# Refining a minibinder against ComR

The starting design was a 63-residue minibinder that rested its second helix against a largely helical face of ComR, an HTH-type transcriptional repressor from Planctomycetales.

Target sequence: MTRGRPREFDEKKALEAALEVFWRKGYEGASCDELLSAMGLNAGSMYAAFGDKQALYDKAFELYCETVFSKGAAALDGPGTPLENVKAMIQGISDHMSSPECKGCFVGNTLIEFGAENKEIAEMARRVMKHFQTALEQKLKAAQESGELSENVAPTEMALFLVNMAQGLNVMARANAGKEAIQSITQTALAML

Starting design: SSVSSLSASEVKFLMEEGEKVQKILKKLKKKAKSSEEREEISKLDFKVFFFLDYLEERLAKLQ

This is the structural model for those sequences.
């Protein structure tokens, strides 16, 4: 029989299914019935494994950061030069935001939904963005030290600008601004490097 | 959990150890030879980030 539970299930796969619903619909837009259906669970099993809806969201947020956001961030450590890797990361974000199946950036979406209301998860999302911003700044400094990036560029300020531009692209993608607009914004940002 | 029962000094010690792990991961990123290795190291970097963030919150509540 199950190990003290009414029914055995794969918690990771269930959490992945919840993430997909939250990523597409946000916290408020994701009904409990939709979440339970996507996860393949009844309410009792979901609450026993993950807690309430907010606790489930918080776990889905961490899963996103560890499995999706981390892959985008890994581009900064690619095989190119520091500047080539920064540009590749920016182009990768632009390609993602231009895709017809784009769900946006779940970190950015969390900031937009919770920034004024749920201080804990919004604060976590801000710290995740700062962690990424710091890694980006370090690559820009390396590019500058190697002579690839002009000494006229301020790495700290440019990293902040690029993170802001990426979140602006997230807003534009969710607003159906279209591929051409997103790519034009991206090329403007790349021209500053 | 066992982390929730720790003293402030024990939490601070774990934070210091987690920071050492972050430095090791930074070195491993430079030595990675495949995209698969880079993605796995990046995943570990975010896991350590969340652990340290939890410890920081725990420490603040122990004040």
């Amino acid at each position: 029989m199950t190990r003290g539970r009414p029914r055995e299930f794969d918690e990771k796969k269930a959490l992945e299914a919840a993430l997909e619903v939250f990523w597409r619909k946000g916290y408020e837009g994701a009904s409990c019935d939709e979440l339970l259906s996507a996860m393949g669970l009844n309410a009792g099993s979901m609450y026993a494994a993950f807690g309430d809806k907010q606790a489930l969201y918080d776990k889905a947020f961490e899963l996103y950061c560890e499995t999706v956001f981390s892959k985008g961030a890994a581009a900064l450590d690619g095989p190119g030069t520091p500047l080539e890797n920064v540009k590749a990361m920016i182009q990768g974000i632009s390609d993602h935001m231009s895709s017809p199946e784009c769900k946006g950036c779940f970190v950015g979406n969390t900031l937009i939904e919770f920034g004024a209301e749920n201080k804990e998860i919004a604060e976590m999302a801000r710290r995740v963005m700062k962690h990424f911003q710091t890694a980006l700044e370090q690559k820009l400094k390396a590019a500058q030290e190697s002579g690839e990036l002009s000494e006229n560029v301020a790495p700290t300020e440019m990293a902040l600008f690029l993170v802001n531009m990426a979140q602006g692209l997230n807003v534009m993608a969710r607003a159906n601004a279209g591929k051409e607009a997103i790519q034009s914004i991206t090329q403007t940002a790349l021209a500053m490097l | 959990s066992s982390v929730s029962s720790l003293s402030a000094s024990e939490v601070k010690f774990l934070m210091e150890e987690g920071e050492k792990v972050q430095k090791i991961l930074k070195k491993l990123k430079k030595k990675a030879k495949s995209s698969e290795e880079r993605e796995e190291i990046s995943k570990l970097d975010f896991k350590v980030f969340f652990f340290l963030d939890y410890l920081e919150e725990r420490l603040a509540k122990l004040q």

Binder F46, F49 and F50 formed the hydrophobic middle of the interface, flanked by polar contacts from S42, D45, K47 and D53. All structures and binding effects here were computed, and only experiments could confirm them.

## 1. D45L+D53Q

Binder D45 hydrogen-bonded to target H131, while D53 touched target M124 and formed a salt bridge with R127. The pair was predicted to lower affinity. Q53 hydrogen-bonded to R127, but L45 found no lasting partner, and binder S42 lost its bond to the target S70 backbone. Leucine cannot hydrogen-bond through its side chain, a plausible cost.

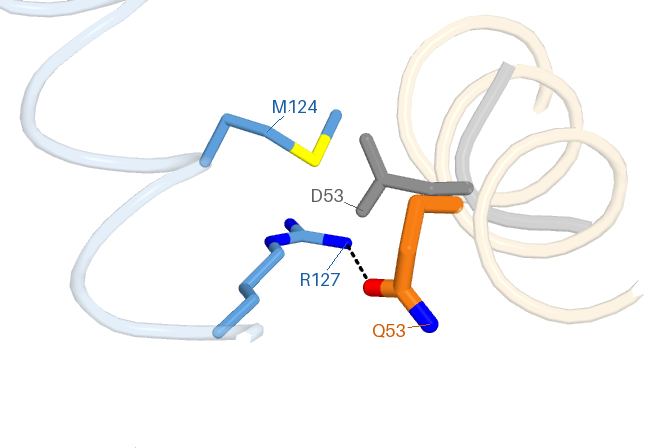
D53Q with target M124 and R127, showing the old side chain in gray, the new in orange and target residues in blue. In every panel, a dashed line is a polar contact in that particular model; the description keeps to bonds found in a majority of the models.

## 2. K26Y+D53T

Binder K26 grazed target Q138, and D53 paired with target R127. Predicted binding was roughly flat. Y26 made no stable contact, and T53 touched M124 and R127 without a salt bridge. Binder E56 took up that pairing, perhaps compensating.

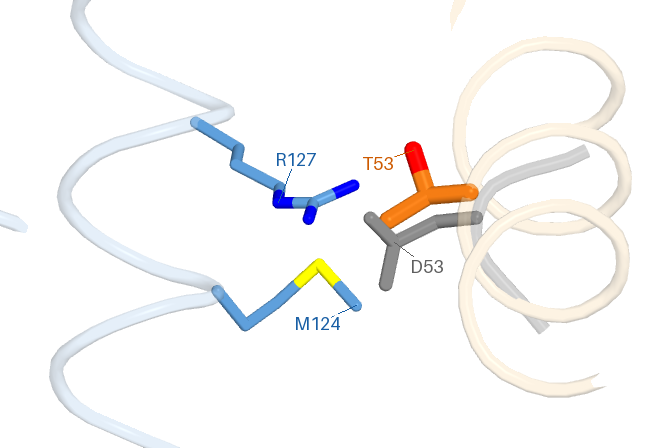
D53T with target M124 and R127.

## 3. K26E+F50M

Binder K26 sat at the margin, whereas F50 nestled among target F61, E62, C65, E66, M124 and V128. The edits were predicted to leave a far poorer binder. No reliable placement emerged, leaving no contacts to explain why.

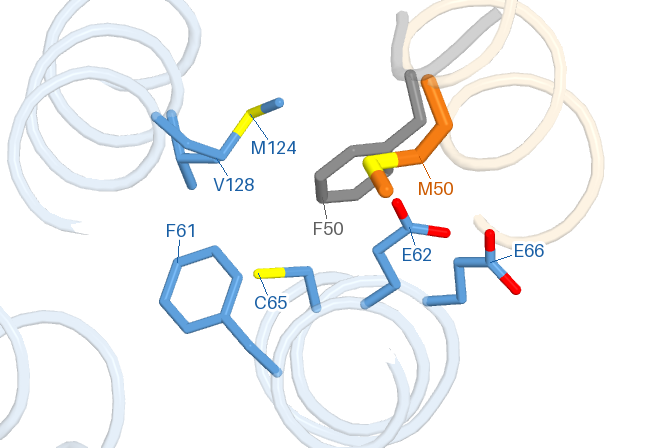
F50M overlaid on the earlier pose, with target F61, C65, M124 and V128.

## 4. E39M+F50M

Binder E39 leaned against target K71, and F50 occupied the central patch. In modelled binding, this was a large step backward, again with an uncertain pose. The shared F50M suggested that the patch needed a ring, though that edit was never isolated.

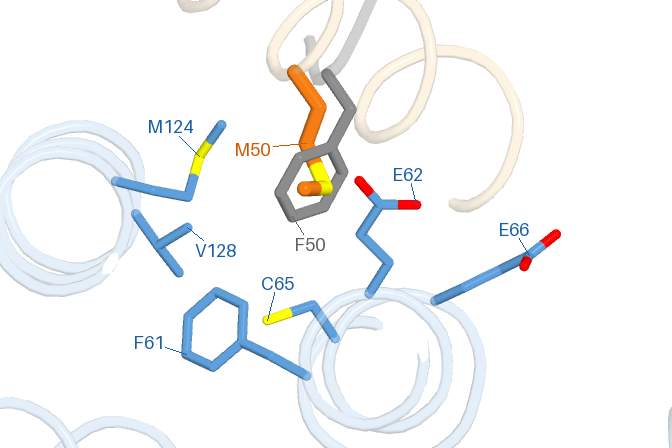
F50M with target F61, C65, M124 and V128.

## 5. K29P+E39Y+K43R+F46V

Binder K29, E39 and K43 touched target D77, K71 and E66, respectively, and F46 spanned target C65 to A73 and H131. These edits lowered predicted affinity. Y39 and R43 gained hydrogen bonds to the target backbone, but V46 fell short of F69, A73 and H131. That shorter reach, or proline straining the first helix, may have outweighed the gains.

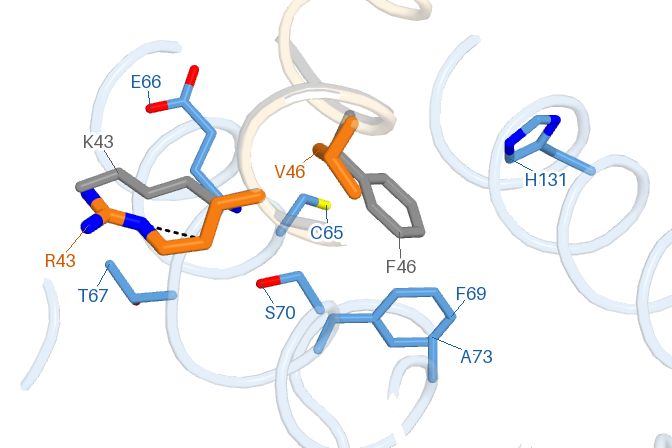
F46V and K43R with target E66, F69, A73 and H131.

## 6. D53Q

Binder D53 lay against target M124 and paired with R127. Computed binding went up. Q53 kept both neighbors and traded the salt bridge for a hydrogen bond, so a longer, neutral side chain apparently suited this partly greasy spot. The result also implicated D45L in design 1. This design became the current lead.

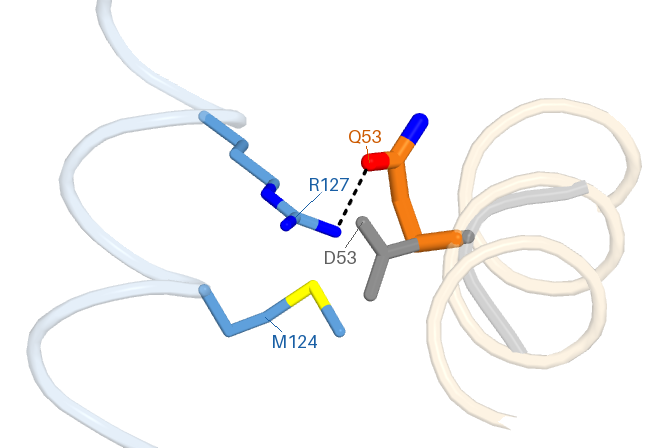
D53Q with target M124 and R127.

## 7. K26I+K29R+R38N+D45L

Binder K26 brushed target Q138, K29 paired with D77, R38 touched D77 and G78, and D45 bonded to H131. Against the current lead, the prediction was a much poorer binder. R29 kept the salt bridge and N38 bonded to the target A74 backbone, but I26 and L45 held nothing. Binder S42 again lost its bond to target S70, hinting that D45 steadied this region.

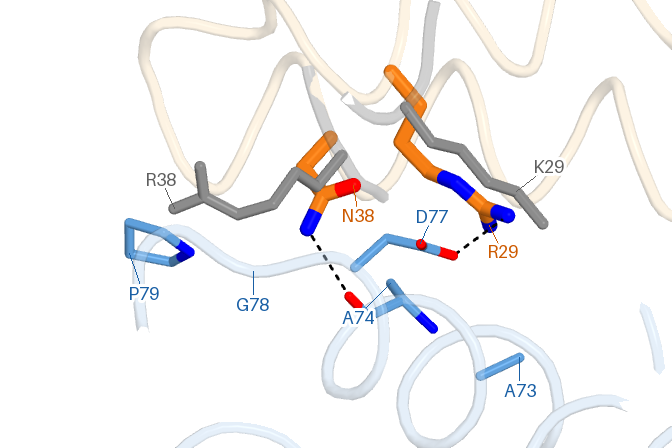
R38N and K29R with target A74, D77 and G78.

## 8. F50L

Binder F50 contacted target F61, E62, C65, M124 and V128. Replacing it was a step backward in predicted binding. L50 touched E62, E66 and M124 but missed F61, C65 and V128. Hydrophobicity alone seemed insufficient without the ring's reach and flat shape.

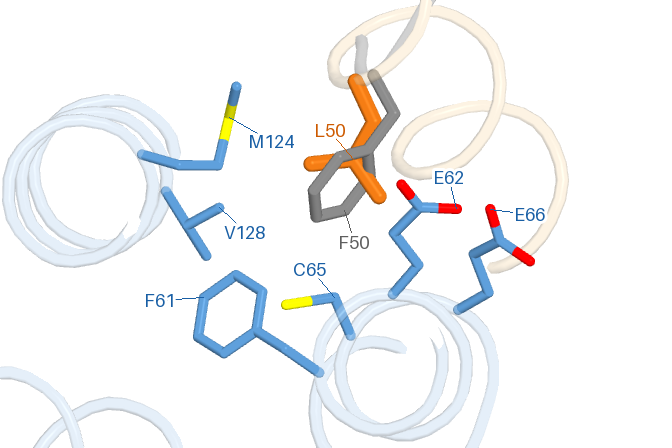
F50L with target F61, C65, M124 and V128.

## 9. K23A+Y54R

Neither binder K23 nor Y54 consistently touched the target. Editing them left predicted affinity about unchanged. A23 stayed out of contact, while R54 formed a salt bridge with target E62, perhaps too exposed to water to add much.

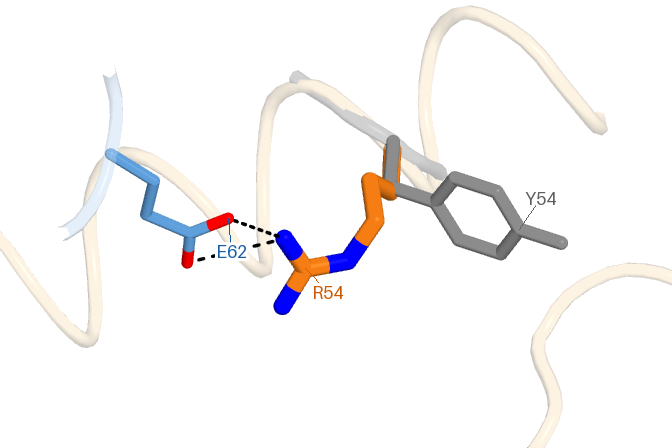
Y54R with target E62.

## 10. K29Y+E39W+K43M+Q53I

Binder K29 paired with target D77, E39 touched K71, K43 skimmed E66 and S70, and Q53 bonded to R127. Computed binding fell sharply, and the complex could not be placed reliably. Making so many polar positions hydrophobic may have mismatched the target's charged rim.

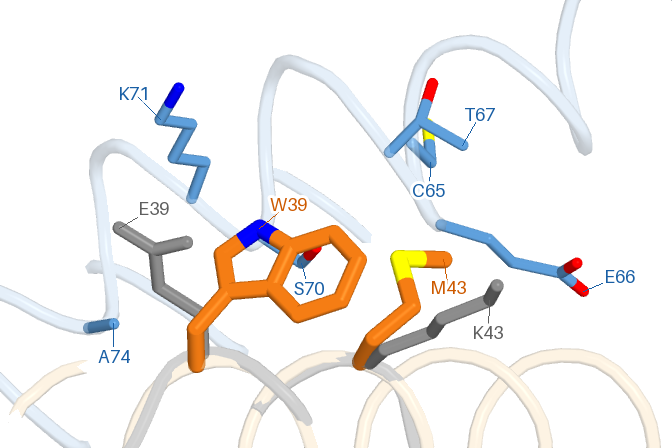
E39W and K43M overlaid on the earlier pose, with target E66, S70 and K71.

## 11. F50P+E56L

Binder F50 filled the central patch, while E56 had no regular partner in the current lead. The pair was predicted to make a far weaker binder. No dependable pose resulted, but proline probably disrupted the binding helix as well as removing the ring.

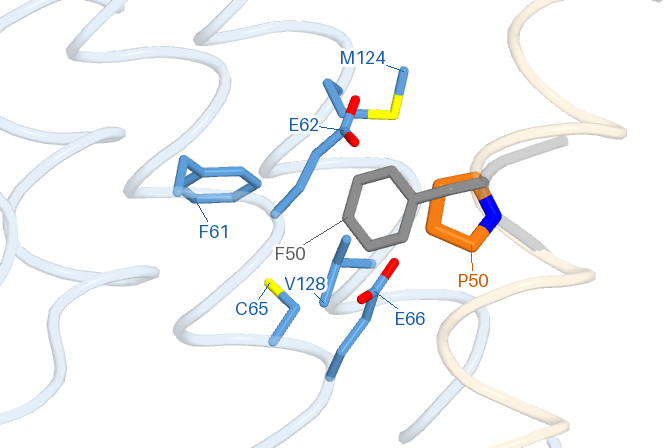
F50P overlaid on the earlier pose, with target F61, C65, M124 and V128.

## 12. Y54R

Binder Y54 made no lasting target contact. In predicted binding, the edit was neither a gain nor a loss. R54 again paired with target E62, showing that a new salt bridge need not improve a design.

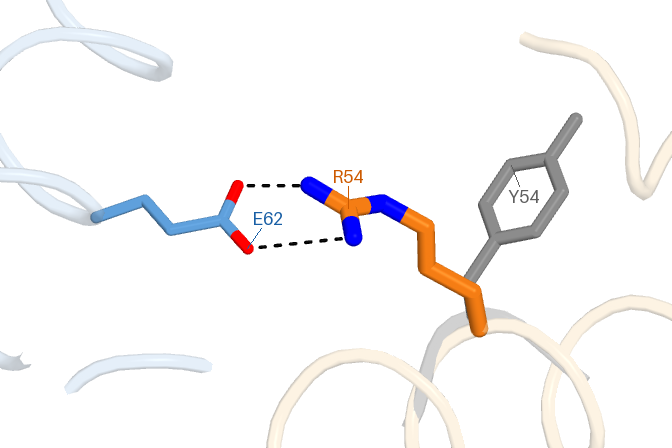
Y54R with target E62.

## 13. K29M+F46M+Y54R+E57M

Binder K29 paired with target D77, and F46 touched E66, F69, S70, A73 and H131. Binder Y54 was free, and E57 sat near the like-charged target E120. Together, the edits raised predicted affinity.

M29 stayed against target D77, M46 lay along C65, E66 and F69, and R54 paired with E62. M57 touched target E123, M124 and R127, and binder K61 gained a salt bridge with E120. Relieving charge repulsion may have helped, though no edit could be credited individually. All four were carried into the current lead.

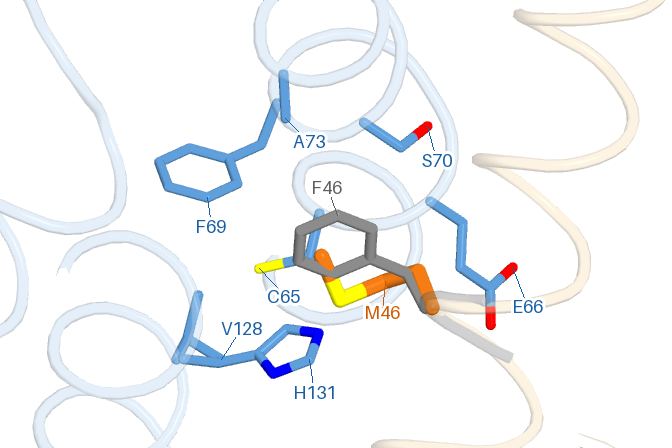
F46M with target C65, E66 and F69.

## 14. R38K+M46I+R54I+E56Q

Binder R38 touched target G78 and M46 reached F69, while R54 and E56 paired with target E62 and R127. Modelled binding went down steeply. K38 bonded to the target D77 backbone and Q56 to R127, but both salt bridges vanished. I46, like valine earlier, missed F69, suggesting that side chains branching near the backbone fitted poorly here.

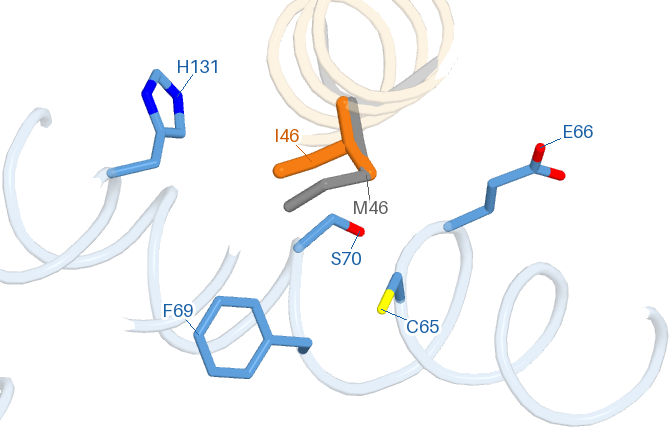
M46I with target C65, E66, F69 and S70.

## 15. F49Y+F50N+Q53E+E56R

Binder F49 touched target R127, V128 and H131, F50 filled the central patch, and Q53 and E56 engaged R127. The prediction was a poorer binder than the current lead. Y49 bonded to R127's backbone and E53 paired with its charge, while R56 hardly reached it. N50 retained only target M124, and the emptied patch was the likeliest cost.

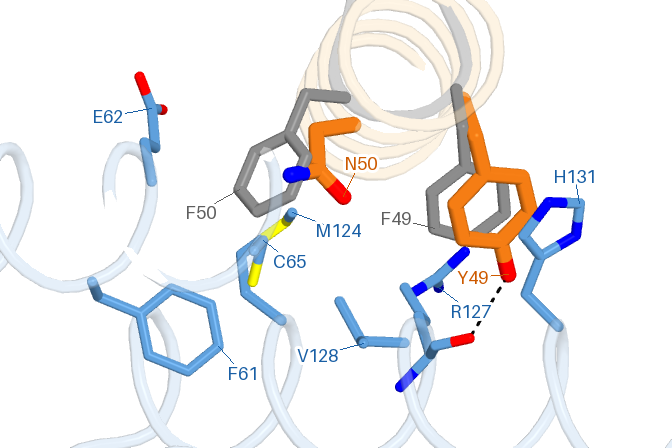
F50N and F49Y with target F61, M124, R127 and H131.

## 16. A8E

Binder A8, in the first helix, had no steady partner. The edit brought neither gain nor loss in computed binding. E8 also stayed clear of the target, which probably explained the indifference.

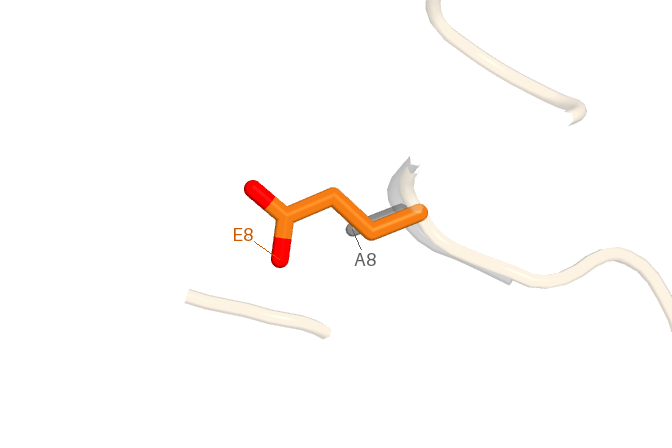
A8E, with no target residue close enough to draw.

## 17. S2D+F49V

Binder S2 lay in a loop with no steady target contact, and F49 touched target R127, V128 and H131. The pair was predicted to raise affinity. D2 remained unengaged and V49 kept only H131, but binder M46 now reached target V128 and M57 reached E120. The smaller valine may have let its neighbors settle, although it was not tested alone. Both edits were kept.

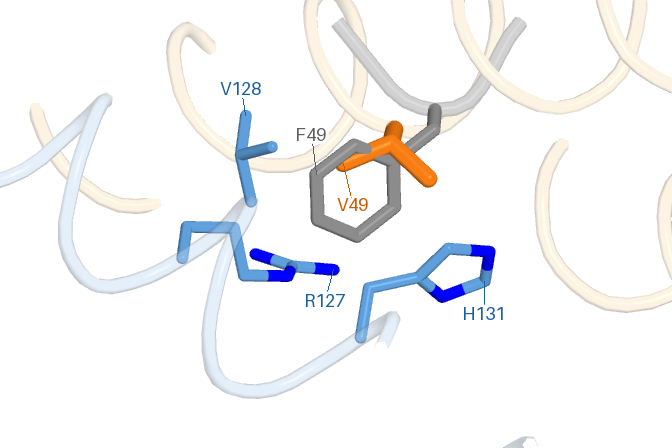
F49V with target R127, V128 and H131.

## What ComR wants from a binder

Design 17 was the best overall, carrying S2D+K29M+F46M+F49V+D53Q+Y54R+E57M. It had a confidently modelled interface and was predicted to bind far better than the start.

Final design: SDVSSLSASEVKFLMEEGEKVQKILKKLMKKAKSSEEREEISKLDMKVVFFLQRLEMRLAKLQ

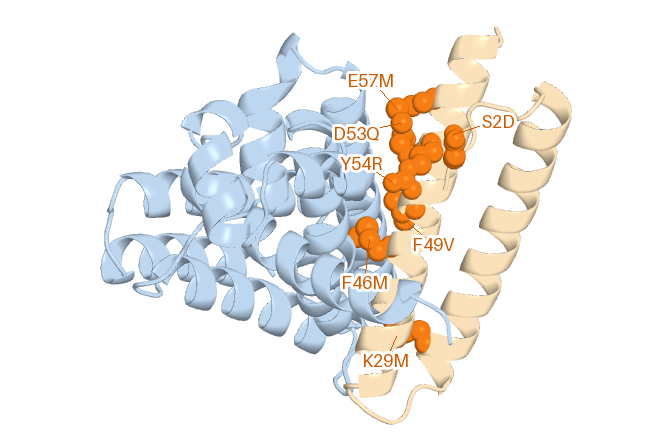
The final complex, with the target in pale blue, the binder in pale orange and side chains that differ from the start as orange spheres.

The predictions favored phenylalanine at binder position 50, against target F61, C65, M124 and V128. Position 46 suited phenylalanine or methionine, both able to reach target F69, while position 49 could be as small as valine.

Around that core, they favored polar partners: binder D45 for target H131 and a neutral Q53 for R127. Binder S42 and K47, never edited, held target S70 and E66. An uncharged M57 near target E120 and E123 belonged to an improving combination, while R54's salt bridge added little alone.

The choices to avoid were replacing F50, leucine at 45, valine or isoleucine at 46, proline within the helices and wholesale removal of polar rim residues. Apart from F50L, those warnings rested on combined edits and were correspondingly less certain.